# Fitting a minibinder to a DUF4291 protein

This site posed a mixed chemical problem: a binder had to cover greasy and aromatic side chains while accommodating the charged groups around them. The target was a eukaryotic DUF4291 domain-containing protein, and the binder had 91 residues. All structures and effects on binding described here came from computation, not experiment.

Target sequence: LSAEYDDEGVWVYQAYNEGIADWAVEHGTLGGPLFNTTRMTWIKPSFAWMLYRCGYSAKHGQERVLKLKLPHSEVASLLEACACTHGGGGSKGRVQWDPARCLYSSEGKGKSTEPRKMLRERAIQIGLSRELSERFARSILAVVDVSALARRV

Starting binder: MRKLSRRERRRRGLAMIYDLLFNPSKYIDRAERLKRQGKNPDSYGYIRKEGSDKVKRVGSAEPFNDRNMLKLIVKLLLRWAGKNVDEVTIR

This is the structural model for those sequences.
């Protein structure tokens, strides 16, 4: 699936635990006492790929799925940081293209956590280290909770 | 003949930029085919403007690979957003 965007920005997805997601929905951004940027974060424009990665909301600590809007200039800034550090170990960010996945299971909606069928298209994901995760979190223009939608596919 | 509005041109520009980002193998494979045909791979980045016979070059003479693709995408996105960008450095 293609990324969703408009003149203001592009939407990306990430899964979080209940506490982080509740705070984010309440405040319209990422942050709060539970938010932790010490681990690498992978943001994904593809909803189907996001669901594949979080085990269709079954993975521990990834029970909630948030749709997060980034300005186009921040997408460029994050990608530039990935490109500038991509040459070796200790890079601050990475870009990775993987086989895309179908959204729906052949077994019907909400009935399986098995990986969906692999497609010929690619799904991008952008890996952000601590510094880039902090910039990402501060750049969010909007938060939409799509956890209920994620559980219905 | 028919001239696109500024708003429409910007939307098409944005669509092209994200197509580069989300479908890079499409463009890399095209460049390799052109090179085998003895053609300039720079044409892999050419975009035809709606309502014009002109083809606008979006790429460079540098090798067309993942690193150079990201460099181009960043440059195009920043320029689309009104930022003044002369060159993107990639190590």

Initially, the binder's first helix lay against target Tyr5, His72 and Ile124, and its third helix against the target helix bearing Ala76 and Leu79. Each round made substitutions in the incumbent, the best binder so far, and was compared with it.

## Round 1: A15S and D66E

With A15S and D66E, predicted affinity was essentially unaltered. Binder Ala15 had grazed target Tyr5, whereas Ser15 made a backbone hydrogen bond to it. Glu66 kept the aspartate's packing on target Trp97 and, being longer, also formed a salt bridge with target Arg122. Exposed polar contacts compete with water, which may explain the lack of benefit. The starting design remained the incumbent.

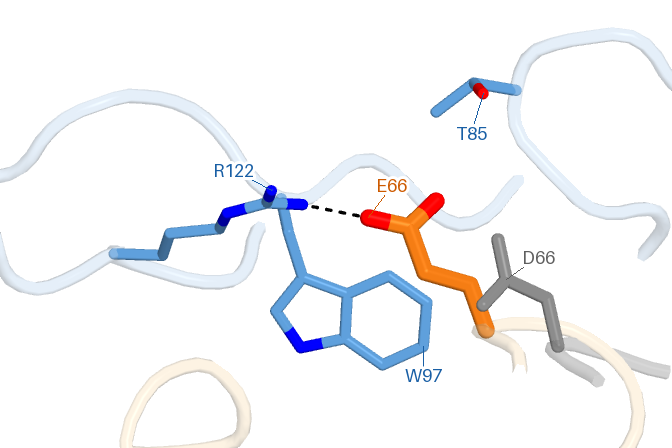
D66E is shown near target Thr85, Trp97 and Arg122, with the old side chain gray, the new one orange and target residues blue. These views use one predicted model apiece and draw its polar contacts as dashes; some don't hold up in repeat predictions, and the text doesn't count them.

## Round 2: L14V and L77Y

With L14V and L77Y in place, the binder was predicted to bind far worse. Leu14 had packed against target Tyr5 and His72, and Leu77 against target Val75 and Ala76. Valine is shorter and tyrosine bulkier, so either could have spoiled the fit, but no reliable bound structure emerged to show how. Both were dropped.

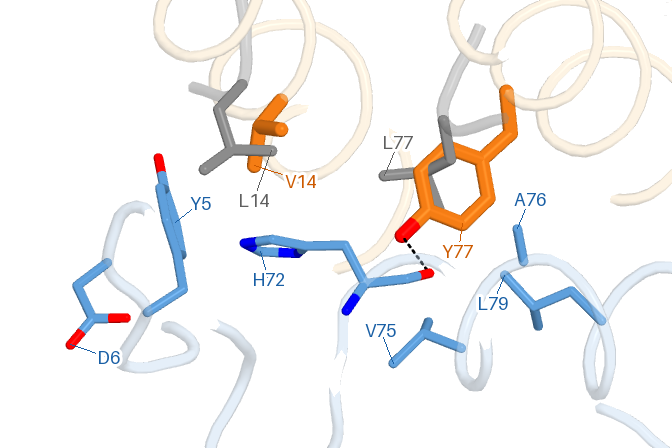
L77Y and L14V are shown with target Tyr5, Asp6, His72, Val75, Ala76 and Leu79.

## Round 3: L14Y and W80Y

For L14Y with W80Y, the predicted outcome was a loss of affinity. Binder Tyr14 still met target Tyr5 and His72, but Tyr80 did not maintain the tryptophan's contacts with target Asp7 and His72. Binder Ile90 also left target Ala83. Positions 14 and 80 both bordered that histidine, so enlarging one may have disturbed the other. Neither substitution was kept.

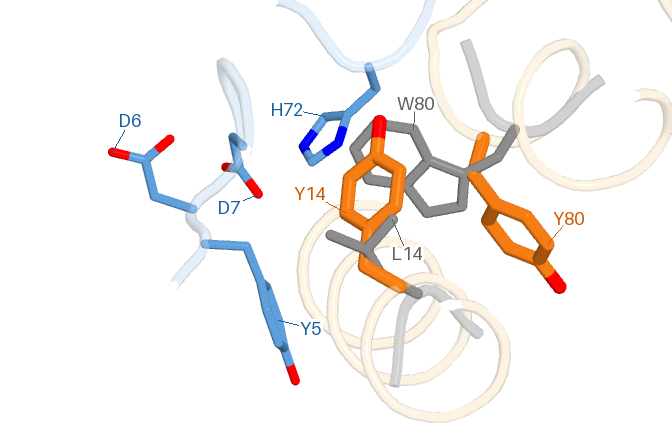
L14Y and W80Y are shown with target Tyr5, Asp6, Asp7 and His72.

## Round 4: L14F and A15L

When it came to L14F and A15L, modelled binding got much worse. Both added bulk on the binder's first helix beside target Tyr5, which Leu14 had packed against and Ala15 had only brushed. Crowding was a plausible cause, though the complex could not be modelled with confidence. The incumbent stood.

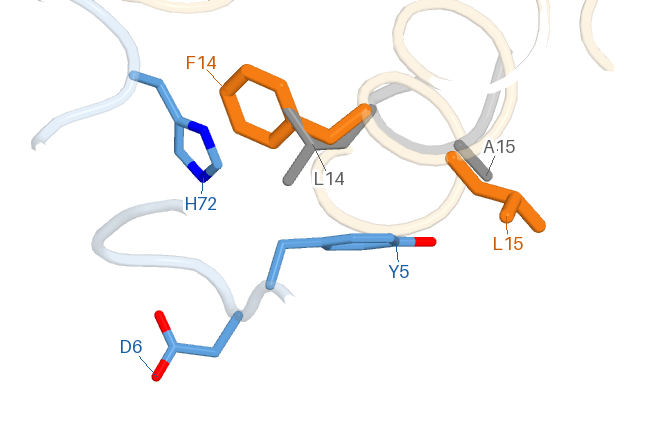
L14F and A15L are shown beside target Tyr5, Asp6 and His72.

## Round 5: L14A and F22L

The L14A and F22L pair seemed to hurt predicted binding severely. Alanine removed most of the side chain facing target Tyr5 and His72, while leucine replaced the ring that had covered target Ala3, Pro45 and Ile124. The binder's placement became uncertain, perhaps because too little nonpolar surface was buried. The pair was discarded.

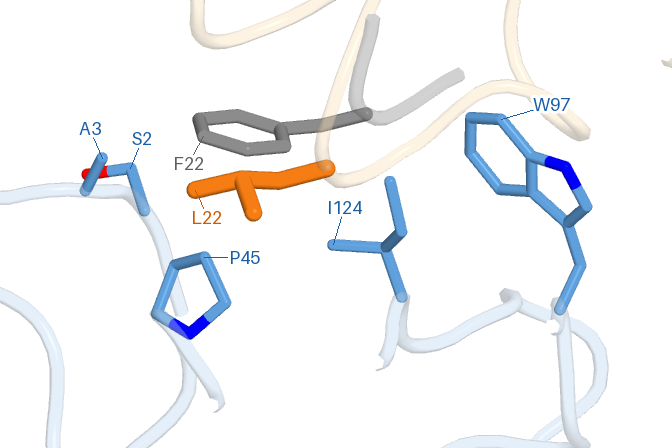
F22L is shown among target Ser2, Ala3, Pro45, Trp97 and Ile124.

## Round 6: S25D and M69R

Predicted affinity improved with S25D and M69R. Ser25, in the binder's second helix, had lacked a steady partner, but Asp25 packed against target Arg122 and paired with its positive charge. Position 69 made no lasting contact before or after. Binder Tyr18 traded target Val10 for Val75, and binder Ile90 lost target Ala83. The aspartate offered the likelier explanation, although it was not tested alone. This design became the incumbent.

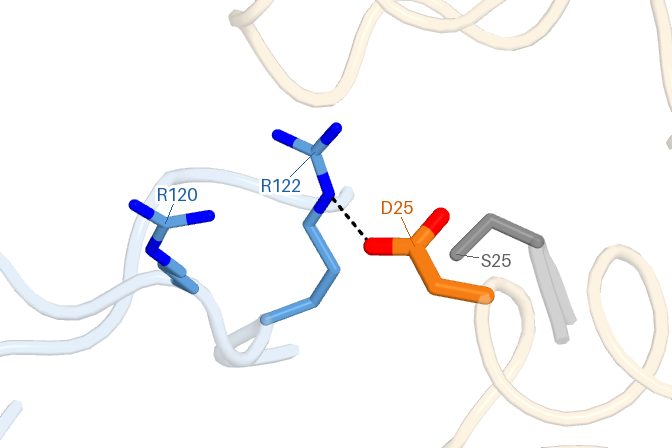
S25D is shown beside target Arg120 and Arg122.

## Round 7: L14M and L21M

Carrying L14M and L21M, the binder was expected to bind worse. Met14 retained target Tyr5 and His72, while Met21 retained packing on target Leu79 and Ile124 and the backbone hydrogen bond to target Trp97. However, the binder shifted, bringing its Arg69 near the like charge of target Arg122. Flexible methionines may have located the helix less precisely than branched leucines. Both were rejected.

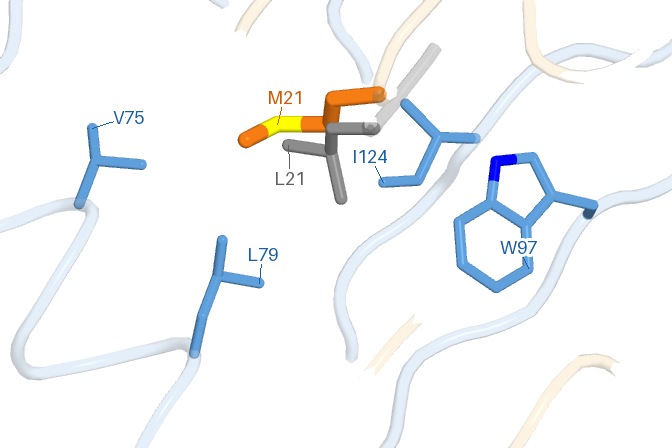
L21M is shown with target Val75, Leu79, Trp97 and Ile124.

## Round 8: R57H and L78F

The prediction for R57H and L78F was no real change in affinity. Position 57, on a binder strand, had no steady target contact either way. Phe78 extended the leucine's contact with target Ala76 to target Ser77, while binder Leu70 lost target Ala83. The larger ring apparently found little worth burying, and the incumbent stayed.

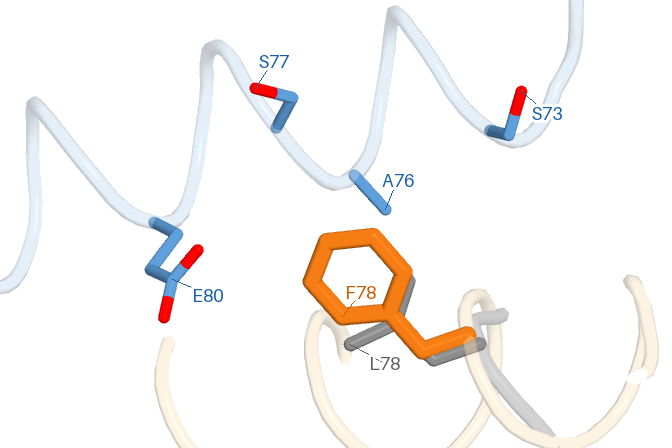
L78F is shown near target Ser73, Ala76, Ser77 and Glu80.

## Round 9: A15L and G59Y

As for A15L and G59Y, computed binding got worse. Binder Leu15 packed against target Tyr5 more fully than alanine had, and position 59, on a binder strand, still made no steady target contact. These contacts did not explain the decline. Neither substitution was retained.

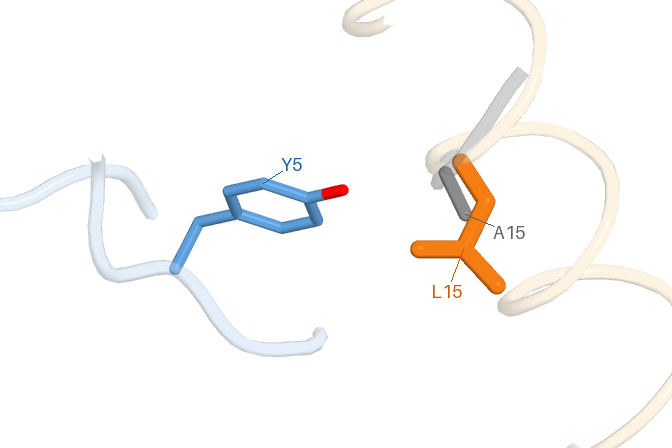
A15L is shown beside target Tyr5.

## Round 10: R7N and D66E

Together, R7N and D66E appeared to help predicted binding. Binder Arg7 had only skimmed target Asp7, and Asn7 made no steady contact. Glu66 packed on target Trp97 as aspartate had, without the salt bridge seen in round 1. The contacts left the gain unexplained, but both substitutions entered the incumbent.

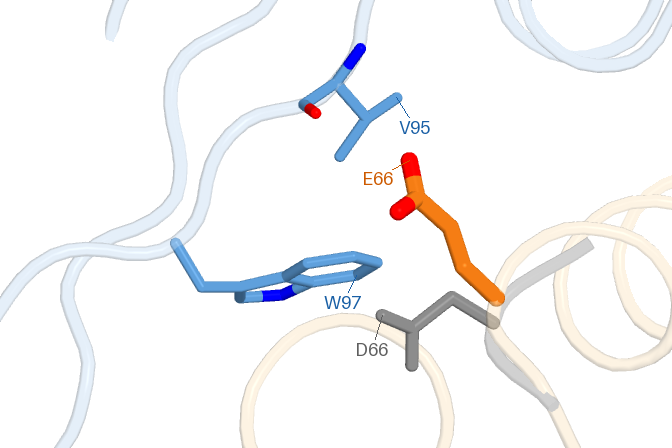
D66E is shown with target Val95 and Trp97.

## Round 11: L70M and L78M

Computed affinity was about the same with L70M and L78M. Binder Leu70 had touched target Cys82, Ala83 and Val95, whereas Met70 rested on target Leu79. Met78 kept target Ala76 and added Ser77. The third helix seemed to exchange one set of nonpolar contacts for a comparable one, and the incumbent was unchanged.

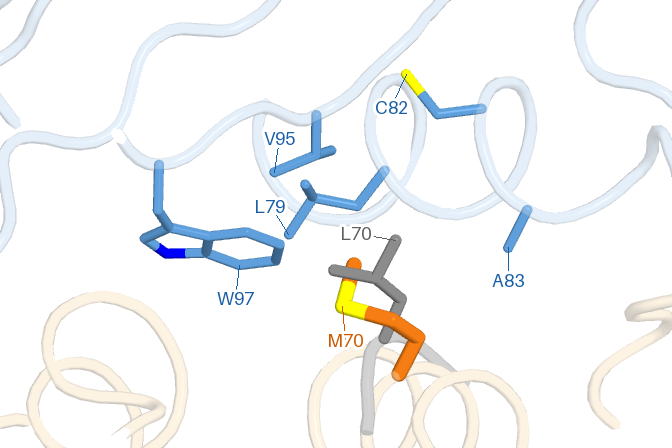
L70M is shown among target Leu79, Cys82, Ala83, Val95 and Trp97.

## Round 12: D25T and V74L

With D25T and V74L installed, the binder was predicted to bind much more weakly. Thr25 gave up the salt bridge and only grazed target Arg120, Glu121 and Arg122. Leu74 kept target Ala76 and Glu80 but lost Leu79, suggesting that it seated less well than compact valine. Either loss could have mattered, and both substitutions were abandoned.

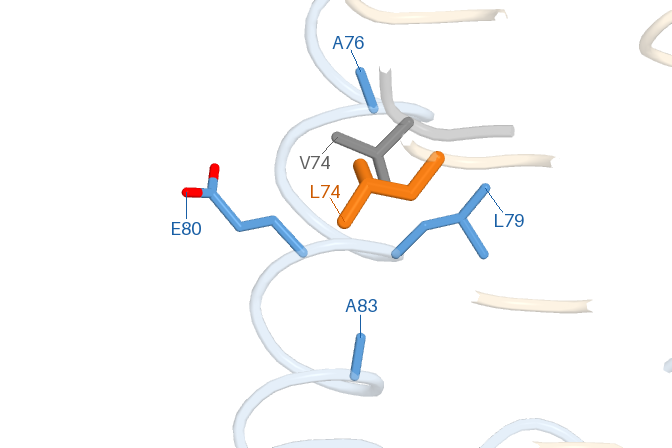
V74L is shown with target Ala76, Leu79, Glu80 and Ala83.

## Round 13: D25W and I90N

For D25W and I90N, the predicted outcome was little change in affinity. Binder Trp25 packed against target Arg122 without a salt bridge, and Asn90 lost the isoleucine's backbone hydrogen bond to target Glu80. Aromatic rings can associate favorably with arginine, so contact with Arg122 may have mattered more than a negative charge. The incumbent kept Asp25 and Ile90.

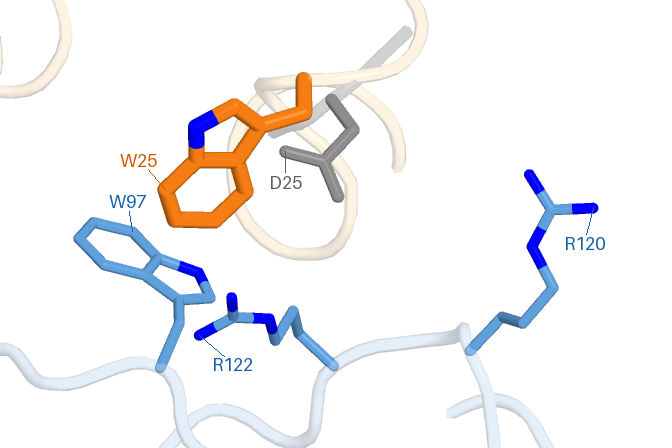
D25W is shown near target Trp97, Arg120 and Arg122.

## Round 14: L78E and W80Y

When L78E and W80Y were combined, modelled binding got better. Binder Tyr80 kept the tryptophan's packing on target His72 and hydrogen-bonded to target Asp7, which also gained a salt bridge from binder Arg10. Glu78 gave up packing on target Ala76 and sat near the like charge of target Glu80, a cost the new polar contacts may have outweighed. Unlike in round 3, Tyr80 engaged the target, possibly because Leu14 was intact. Both substitutions were carried forward.

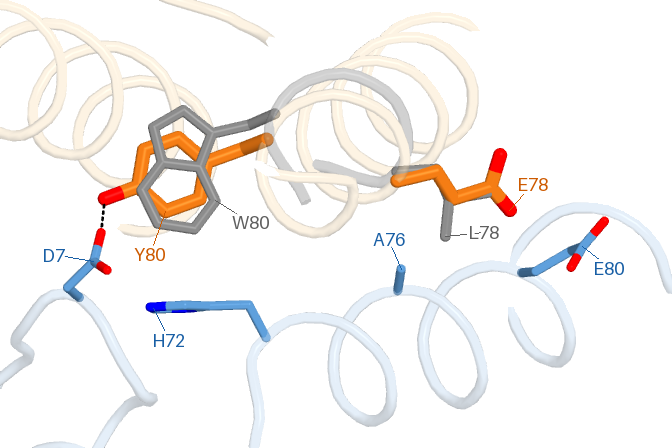
W80Y and L78E are shown with target Asp7, His72, Ala76 and Glu80.

## Round 15: R67K and E78A

The R67K and E78A pair seemed to weaken predicted binding. Binder Lys67 still packed on target Ala83 but lost arginine's hydrogen bond to its backbone. Ala78 removed the like-charge pairing and only brushed target Ala76, while binder Arg10 lost its salt bridge to target Asp7. The missing polar contacts may have outweighed any relief of repulsion. The incumbent was retained.

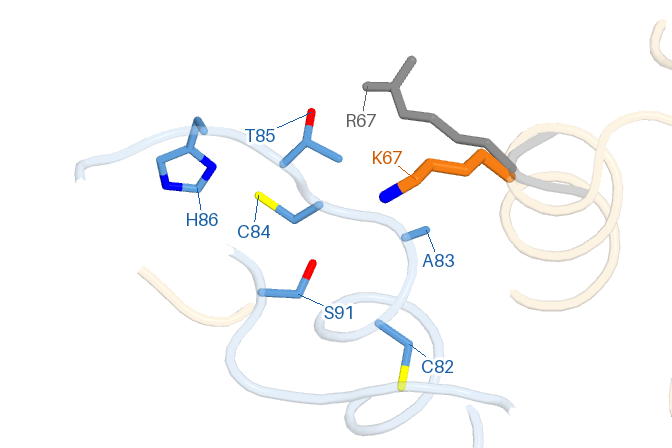
R67K is shown near target Cys82, Ala83, Cys84, Thr85, His86 and Ser91.

## The resulting design

The best binder came from round 14 and carried R7N, S25D, D66E, M69R, L78E and W80Y. It was predicted to bind far better than the starting design, with a confidently modelled interface.

Final binder: MRKLSRNERRRRGLAMIYDLLFNPDKYIDRAERLKRQGKNPDSYGYIRKEGSDKVKRVGSAEPFNERNRLKLIVKLLERYAGKNVDEVTIR

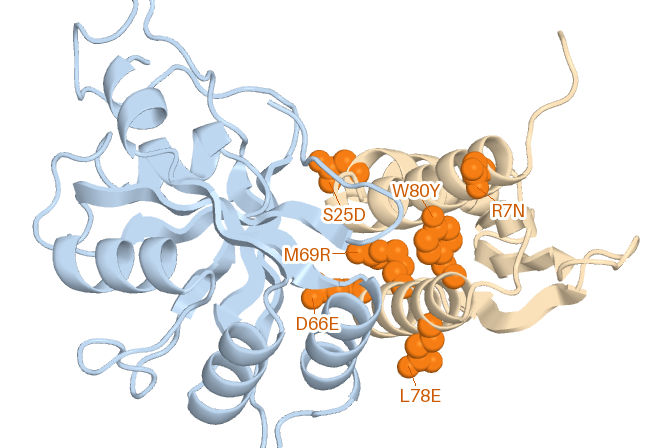
The whole final complex is shown with the target pale blue, the binder pale orange and side chains that differ from the start as orange spheres.

## What this target wants from a binder

The predictions favored a closely fitted nonpolar core. Binder Leu14 and Tyr18 covered target Tyr5 and His72, with Tyr18 also hydrogen-bonding to the histidine. Binder Leu21 and Phe22 met target Ile124, while Val74 and Leu77 flanked target Ala76. Every design that replaced Leu14 fared worse, although each carried a second substitution.

Around that core, the predictions favored polar partners: binder Tyr80, Arg10 and Lys83 for target Asp7, and binder Arg67 for the backbone of target Ala83. Binder position 25 suited a side chain able to engage target Arg122, whether aspartate or tryptophan. Position 78 tolerated varied chemistry, and position 70 accepted methionine.

The computed outcomes argued against resizing the core side chains, placing threonine at 25 alongside leucine at 74, or assuming that an added contact meant tighter binding.